# Tuning a nanobody against the copper chaperone PCu(A)C

The starting design is a nanobody that sets all three CDR loops against a patch of strands and loops on the copper chaperone PCu(A)C. Every structure and binding outcome here comes from computation, not experiment.

Target: MKAPIWLAAAALITACTLAPAWAHDHGHAPLHGGTVAEVADVDYELVATAQAITLHLRDHGQSVATEGASARLTVLVGRDKREVQLTPASDGRLQAQGDFALPAGTKVLAQVSLAGKKPVQVRFALK

Starting nanobody: EVQLVESGGGVVQPGRSLRLSCAASGFTFKYYGMHWVRQAPGKGLEWIGNILTSGSTNYNPSLKSLVTISRDDSTNTLYLQMNSLRAEDTAIYYCARSNSFTPPPGGDLSGLDYWGKGTLVTVSS

Co-folded model of the target and the binder:
Amino acid sequence: MKAPIWLAAAALITACTLAPAWAHDHGHAPLHGGTVAEVADVDYELVATAQAITLHLRDHGQSVATEGASARLTVLVGRDKREVQLTPASDGRLQAQGDFALPAGTKVLAQVSLAGKKPVQVRFALK
Amino acid sequence: EVQLVESGGGVVQPGRSLRLSCAASGFTFKYYGMHWVRQAPGKGLEWIGNILTSGSTNYNPSLKSLVTISRDDSTNTLYLQMNSLRAEDTAIYYCARSNSFTPPPGGDLSGLDYWGKGTLVTVSS
């Protein structure tokens, strides 16, 4: 049981939505220049830069409260896996500081834990 | 299996330039920030600078005008260009790989997981 699951799921999501996002009211358009994934009506946008990696959480256009929240990212770095813990940075953001200017297509698995809720898994390929 | 091999050291006259190389193998080079560190005789380790996966560089302020770090991801090679060498630049020069996405401010060495064996540079008349 080896995990090629990541590629298959990402490919299916991308194939569905080439129409203008506004015209179809999709929650997949990035607001911060990152990559967006939607799970259970929450938009998760991952932005990776040379300064930080940030997960933005929006529910129906509103920032999600992040007090007591965290996310654990598993970043696939070539043949290695590296873990990064994100902590609350501000309203609707979980962040870690560091150099995350990684190549486009780098795969990231996020396990997001909001206070009082079951963890959510979200998959990304960096833009 | 991670290997970092420095080369290009040797004896050089003051005022001359020298380029060191670091050949990397056993990992996917383009995904890692890379660093140069040196140790002069009888001294502690001194961080020289790094180059991030983006190609952006950071340098020890005391060395910034003397050194340039570059990388070639197609050949898995890290470089250190040193100019206007002085006797005080005599040292063993190491390349090292970052083990963390969170690089330490100011060149803290605690985030470096693999090091080469170093190459000796002697600046002497």

Numbering is sequential along each chain, not by an antibody scheme. In CDR1, Y31 lies against target V77, G78 and P103, while Y32 touches target V77 and R82 and hydrogen-bonds to D80. In CDR2, L52 rests on target D99 and T53 bonds to the backbone of target A101. In CDR3, N99 makes a backbone hydrogen bond to target R82, and F101 settles among target V75, V77, R82, V84, F100 and L102. This design is the first reference, and any variant that improves on the reference replaces it.

## Y31->A

Alanine replaces the ring lying against target V77, G78 and P103. Computed binding goes up, and this variant becomes the reference.

A31 still touches target V77 and P103 and adds a backbone hydrogen bond to R82. Target V77 also gains contact with binder T28 and loses it with binder F101. The smaller side chain probably lets CDR1 sit closer.

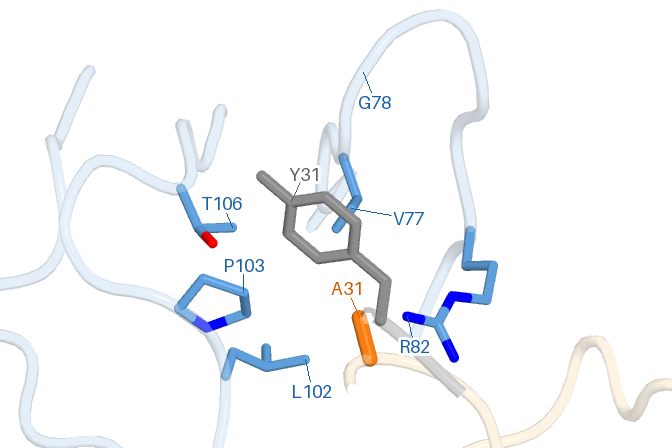
Y31->A near target V77, R82 and P103, with the old side chain gray, the new one orange and target residues blue. Here and below, any dashes link polar atoms that lie close in one sampled model; the description keeps to bonds found in a majority of the models.

## L52->V/F101->K

L52 rests on target D99, while F101 nestles against target V75, R82, F100 and L102 and pairs backbones with D99. With both mutated, computed binding goes down sharply.

The nanobody can no longer be placed reliably. A lysine in a largely hydrophobic pocket is the likelier cause, though the mutations are not tested separately.

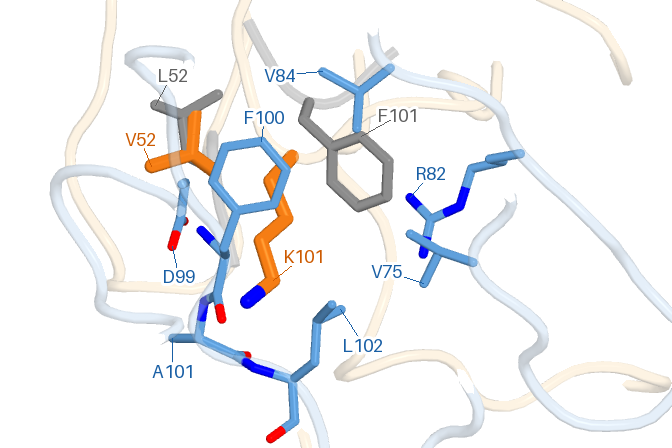
L52->V/F101->K overlaid on the reference pose, with target V75, R82, D99, F100 and L102.

## S54->I

S54, which makes a backbone hydrogen bond to target D99, becomes isoleucine. Computed binding holds about level, and the reference keeps serine.

I54 reaches target A50, and binder T53 takes over from L52 in leaning on target D99. The gains and losses may simply cancel.

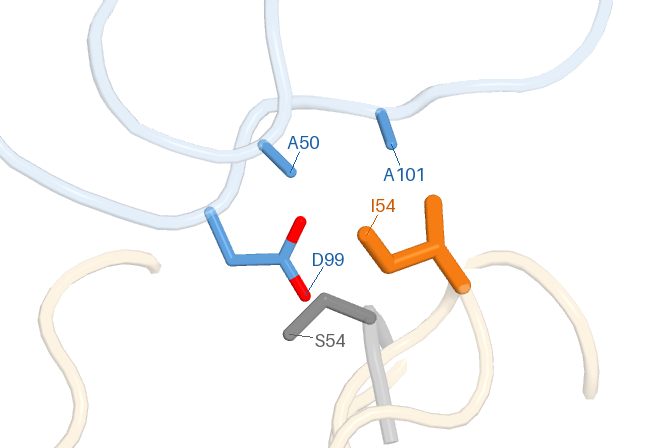
S54->I beside target A50, D99 and A101.

## T53->D

Aspartate replaces a threonine that hydrogen-bonds to target D99. Computed binding goes far down, and no convincing pose emerges. Repulsion between neighboring carboxylates is a plausible reason.

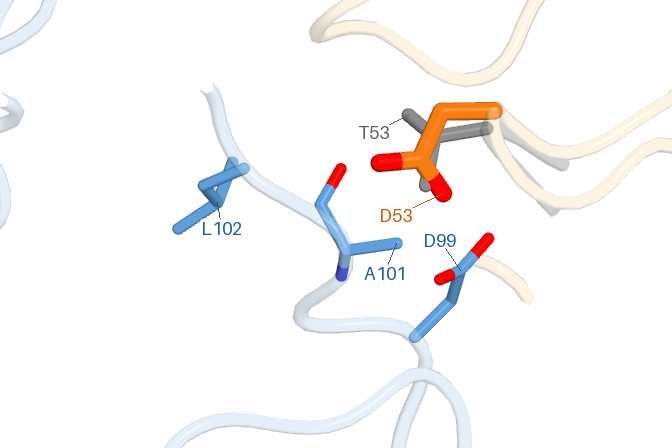
T53->D overlaid on the reference pose, near target D99, A101 and L102.

## A31->E

A31 sits against target V77 and P103, its backbone bonded to R82. Glutamate here sends computed binding steeply down and leaves the pose uncertain. A long, charged side chain probably fits poorly against this close, nonpolar surface.

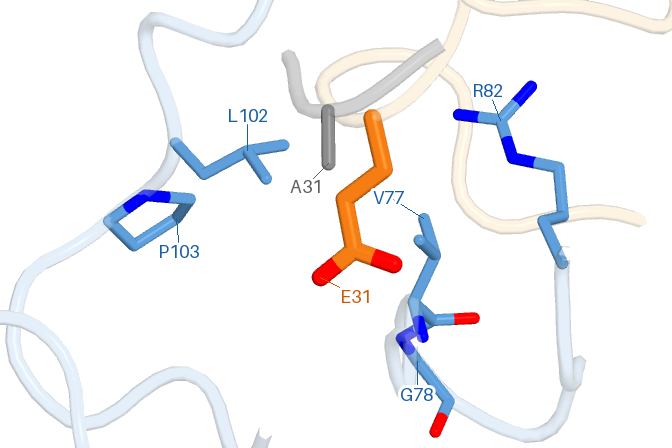
A31->E among target V77, G78, R82 and P103.

## Y32->G

Glycine removes a side chain that hydrogen-bonds to target D80 and lies against D80 and R82. Computed binding goes down by a wide margin, with no dependable placement. Losing the ring and its hydroxyl likely matters, and glycine may also loosen the loop.

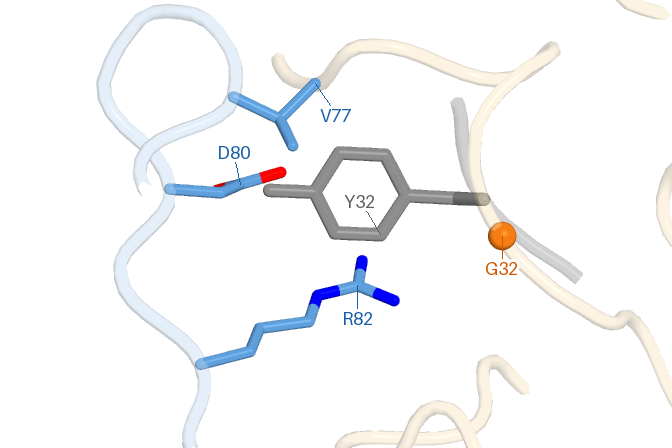
Y32->G with target V77, D80 and R82.

## T53->K

T53, hydrogen-bonded to target D99, now becomes lysine. Again computed binding goes down heavily, and the pose is unresolved. Since both charges fare badly, the position seems to need threonine's compact shape and hydroxyl more than a charge complementary to target D99.

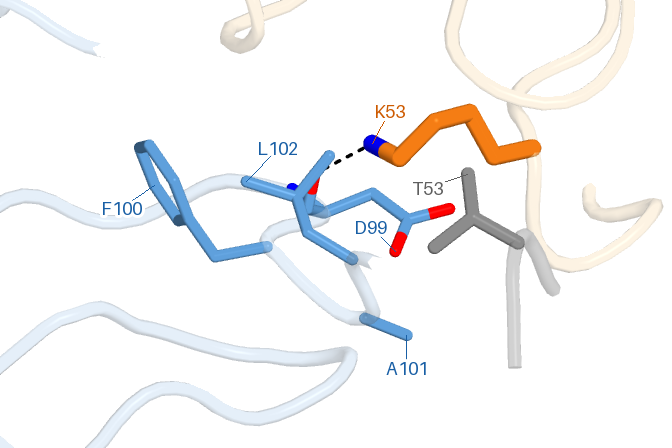
T53->K next to target D99, F100, A101 and L102.

## R97->K

Binder R97, which forms a salt bridge with target D80, becomes lysine. Computed binding is essentially unchanged, and arginine stays. K97 has no consistent contact with the target, which suggests that the bridge contributes little.

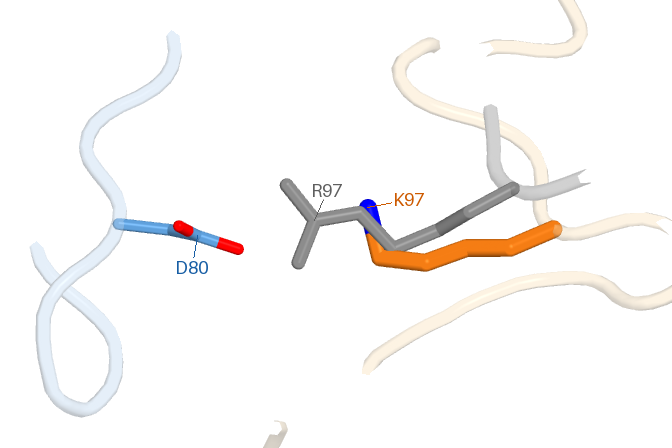
R97->K and target D80.

## L52->W/T102->I

L52 leans on target D99, and binder T102 only grazes target Q97 and G98. Together the mutations take computed binding up, and both enter the reference.

W52 still lies on target D99, and I102 remains peripheral. Binder T53 gains contact with target A101 but loses its backbone hydrogen bond to D99. The broad indole may offer better packing, although this pair alone cannot assign credit.

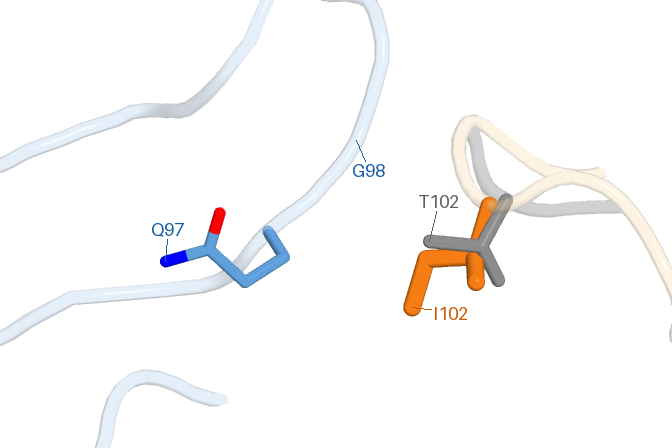
T102->I beside target Q97 and G98.

## S100->D

Aspartate replaces binder S100, which just brushes target R82. Computed binding goes down a long way.

Yet D100 gains a backbone hydrogen bond to target R82, and binder I102 now rests on target G98. These contacts do not explain the loss.

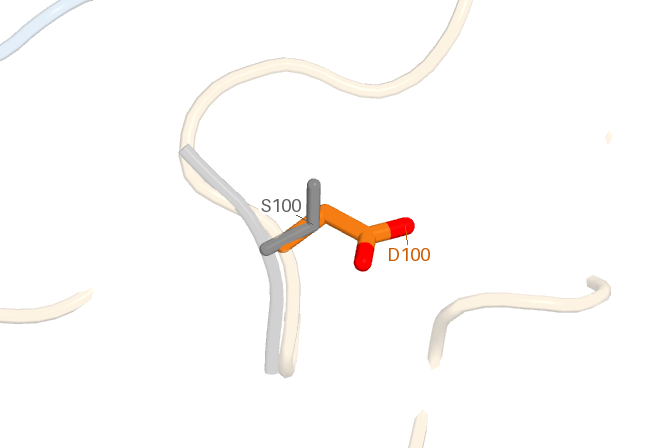
S100->D, with no target residue near enough to draw.

## S54->D/N99->G

S54 hydrogen-bonds to target D99, while binder N99 lightly touches target R82. The double mutation drives computed binding far down, leaving no trustworthy pose. D54 may repel target D99, or glycine may make CDR3 too flexible; the effects cannot be separated.

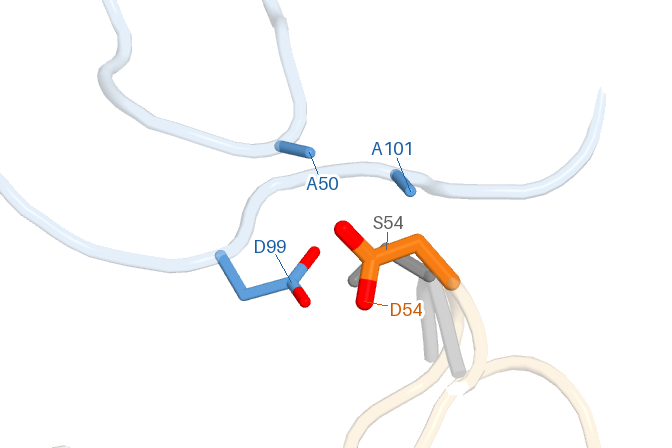
S54->D overlaid on the reference pose, near target A50, D99 and A101.

## R97->H/F101->H

Histidines replace R97, the salt-bridge partner of target D80, and F101, the ring among target V75, R82, F100 and L102. Computed binding goes down sharply, and the complex has no reliable arrangement.

Lysine was tolerated at binder position 97, so suspicion falls on the smaller, more polar ring at 101. H97 could still contribute.

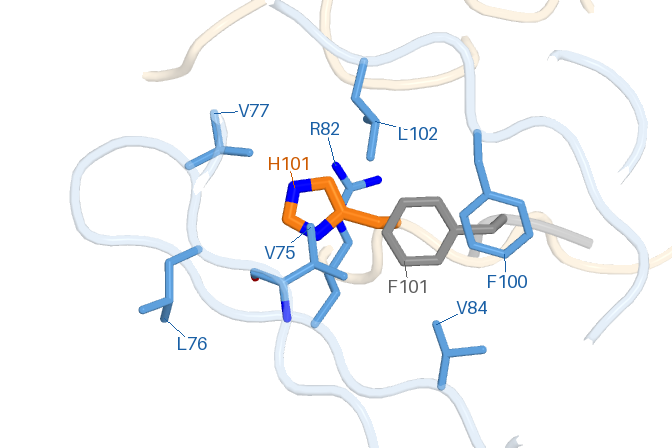
F101->H overlaid on the reference pose, amid target V75, R82, V84, F100 and L102.

## W52->N

The tryptophan resting on target D99 becomes asparagine. Computed binding goes down.

N52 touches target D99 and hydrogen-bonds to it, while binder T53 regains its backbone bond to that residue and loses contact with target A101. The added hydrogen bonds apparently do not make up for the large ring.

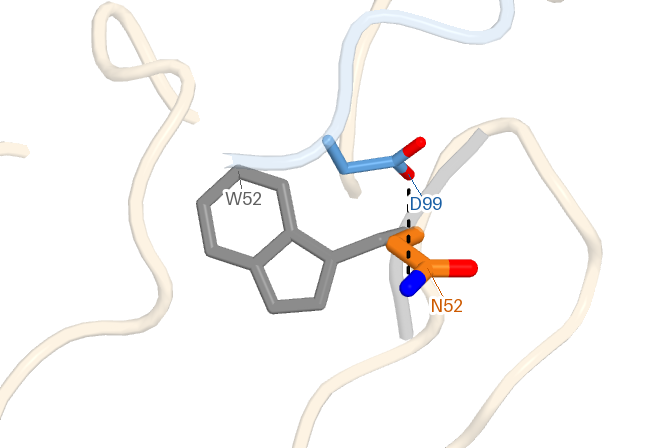
W52->N against target D99.

## A31->Y

The original tyrosine replaces A31, which touches target V77 and P103 and bonds to R82. This takes computed binding far down.

Y31 covers target V77, G78 and P103 but lacks the backbone bond to R82. Binder T28 leaves target V77, binder T53 stops packing against target A101, and the salt bridge to target D80 breaks. Although binder Y32 gains contact with target V77, the added bulk seems to unseat the loops.

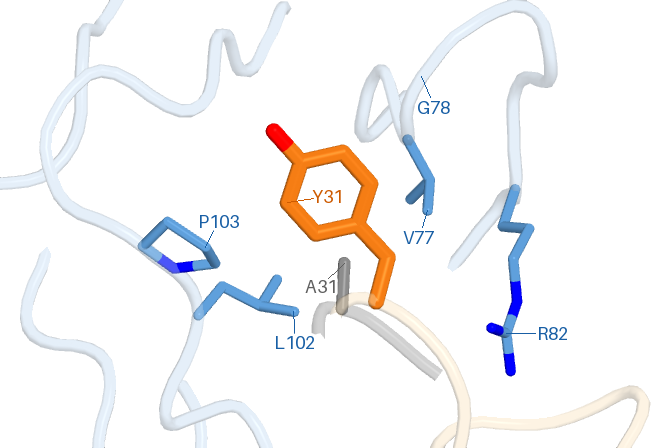
A31->Y with target V77, G78, R82 and P103.

## W52->R

Arginine takes the place of the indole on target D99. Computed binding goes down steeply.

R52 touches target D99 without forming a salt bridge. Binder S54 loses its hydrogen bonds to that aspartate, while T53 regains a backbone bond. As with asparagine, a polar partner appears to be a poor substitute for a broad aromatic surface.

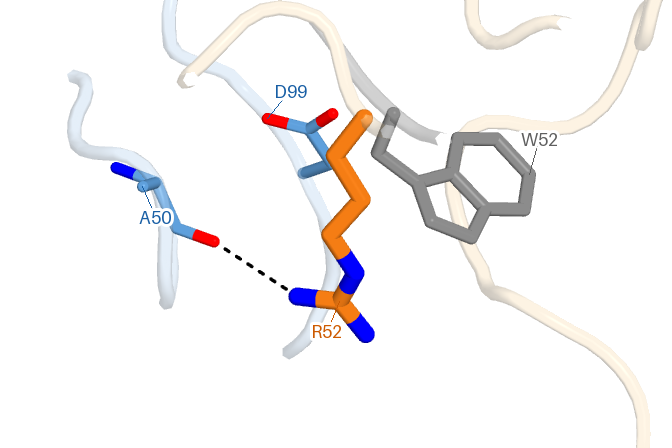
W52->R near target A50 and D99.

## I102->A

Binder I102, which only skims target Q97 and G98, is trimmed to alanine. Computed binding goes up, making this the reference.

A102 skims the same residues, and binder S54 loses its backbone bond to target D99, so the contacts offer no clear explanation. Isoleucine's bulk appears unnecessary here.

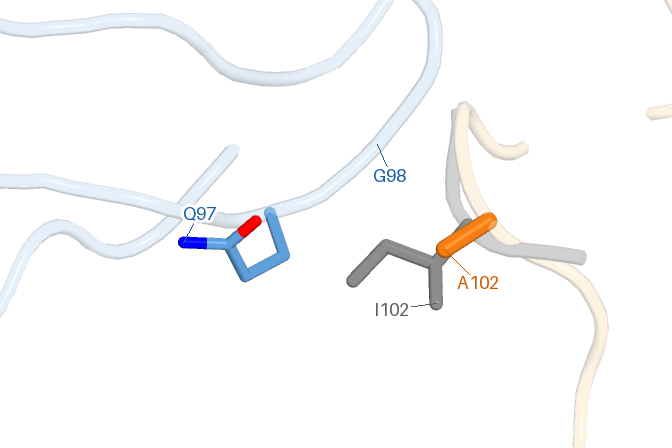
I102->A beside target Q97 and G98.

## A31->Y/T53->S

A31 contacts target V77, R82 and P103, while T53 hydrogen-bonds to target D99 and the A101 backbone and also rests on A101. With tyrosine and serine in their places, computed binding goes down markedly.

Y31 spreads over target V77, G78, P103 and T106 without the bond to R82, and S53 only grazes target A101 and L102. Binder T28 and R97 again lose their contacts. Tyrosine alone was already very costly, so serine's share is unknown.

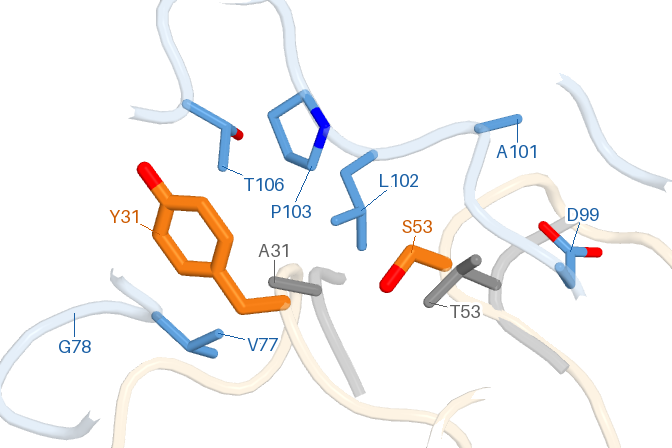
A31->Y/T53->S with target V77, G78, D99, A101, P103 and T106.

## Y32->R/S100->T

Y32 hydrogen-bonds to target D80 and lies against target R82, which binder S100 barely reaches. Mutating both sends computed binding far down, with no settled pose.

Arginine might pair with target D80, but it would also put positive charge beside R82. Both binder positions were sensitive to earlier single mutations, so either could be responsible.

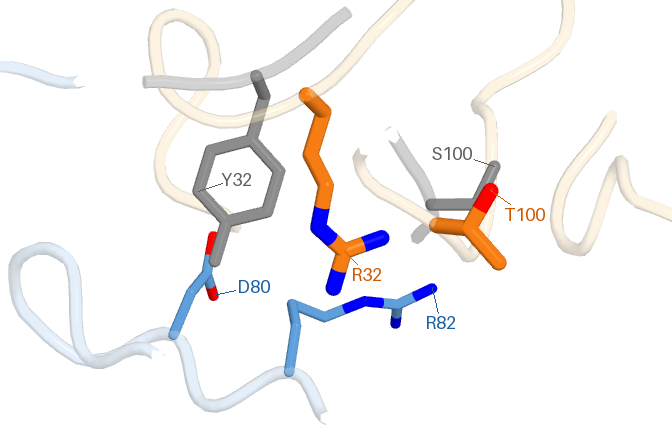
Y32->R/S100->T near target D80 and R82.

## The final design: Y31->A/L52->W/T102->A

The best design is the reference that emerged from I102->A. Its computed binding is far above that of the start, and its predicted interface is moderately confident.

Final nanobody: EVQLVESGGGVVQPGRSLRLSCAASGFTFKAYGMHWVRQAPGKGLEWIGNIWTSGSTNYNPSLKSLVTISRDDSTNTLYLQMNSLRAEDTAIYYCARSNSFAPPPGGDLSGLDYWGKGTLVTVSS

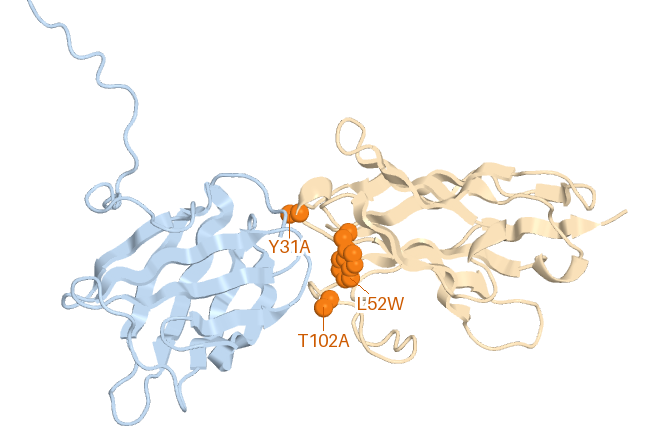
The whole final complex, with the target pale blue, the binder pale orange and side chains that differ from the start as orange spheres.

## What this target wants

The predictions favor aromatic side chains at the heart of the interface. Binder F101 fills the pocket of target V75, R82, V84, F100 and L102, though it was only ever mutated alongside another residue. Binder Y32 spans target D80 and R82. Next to it, position 31 does best as alanine, which fits against target V77 and P103 while its backbone bonds to R82. Tyrosine and glutamate are both strongly disfavored there.

Around target D99, the modelled preference is for a broad ring at binder position 52, with threonine at 53 and serine at 54 supplying hydrogen bonds, although isoleucine was tolerated at 54. At the edge, alanine beats isoleucine at binder position 102, and the salt bridge from binder R97 looks dispensable.

Above all, the predictions argue against adding charge to these loops. Every variant that introduced one, at binder position 31, 32, 52, 53, 54, 100 or 101, had much lower computed binding, even where an opposite charge lay nearby on the target.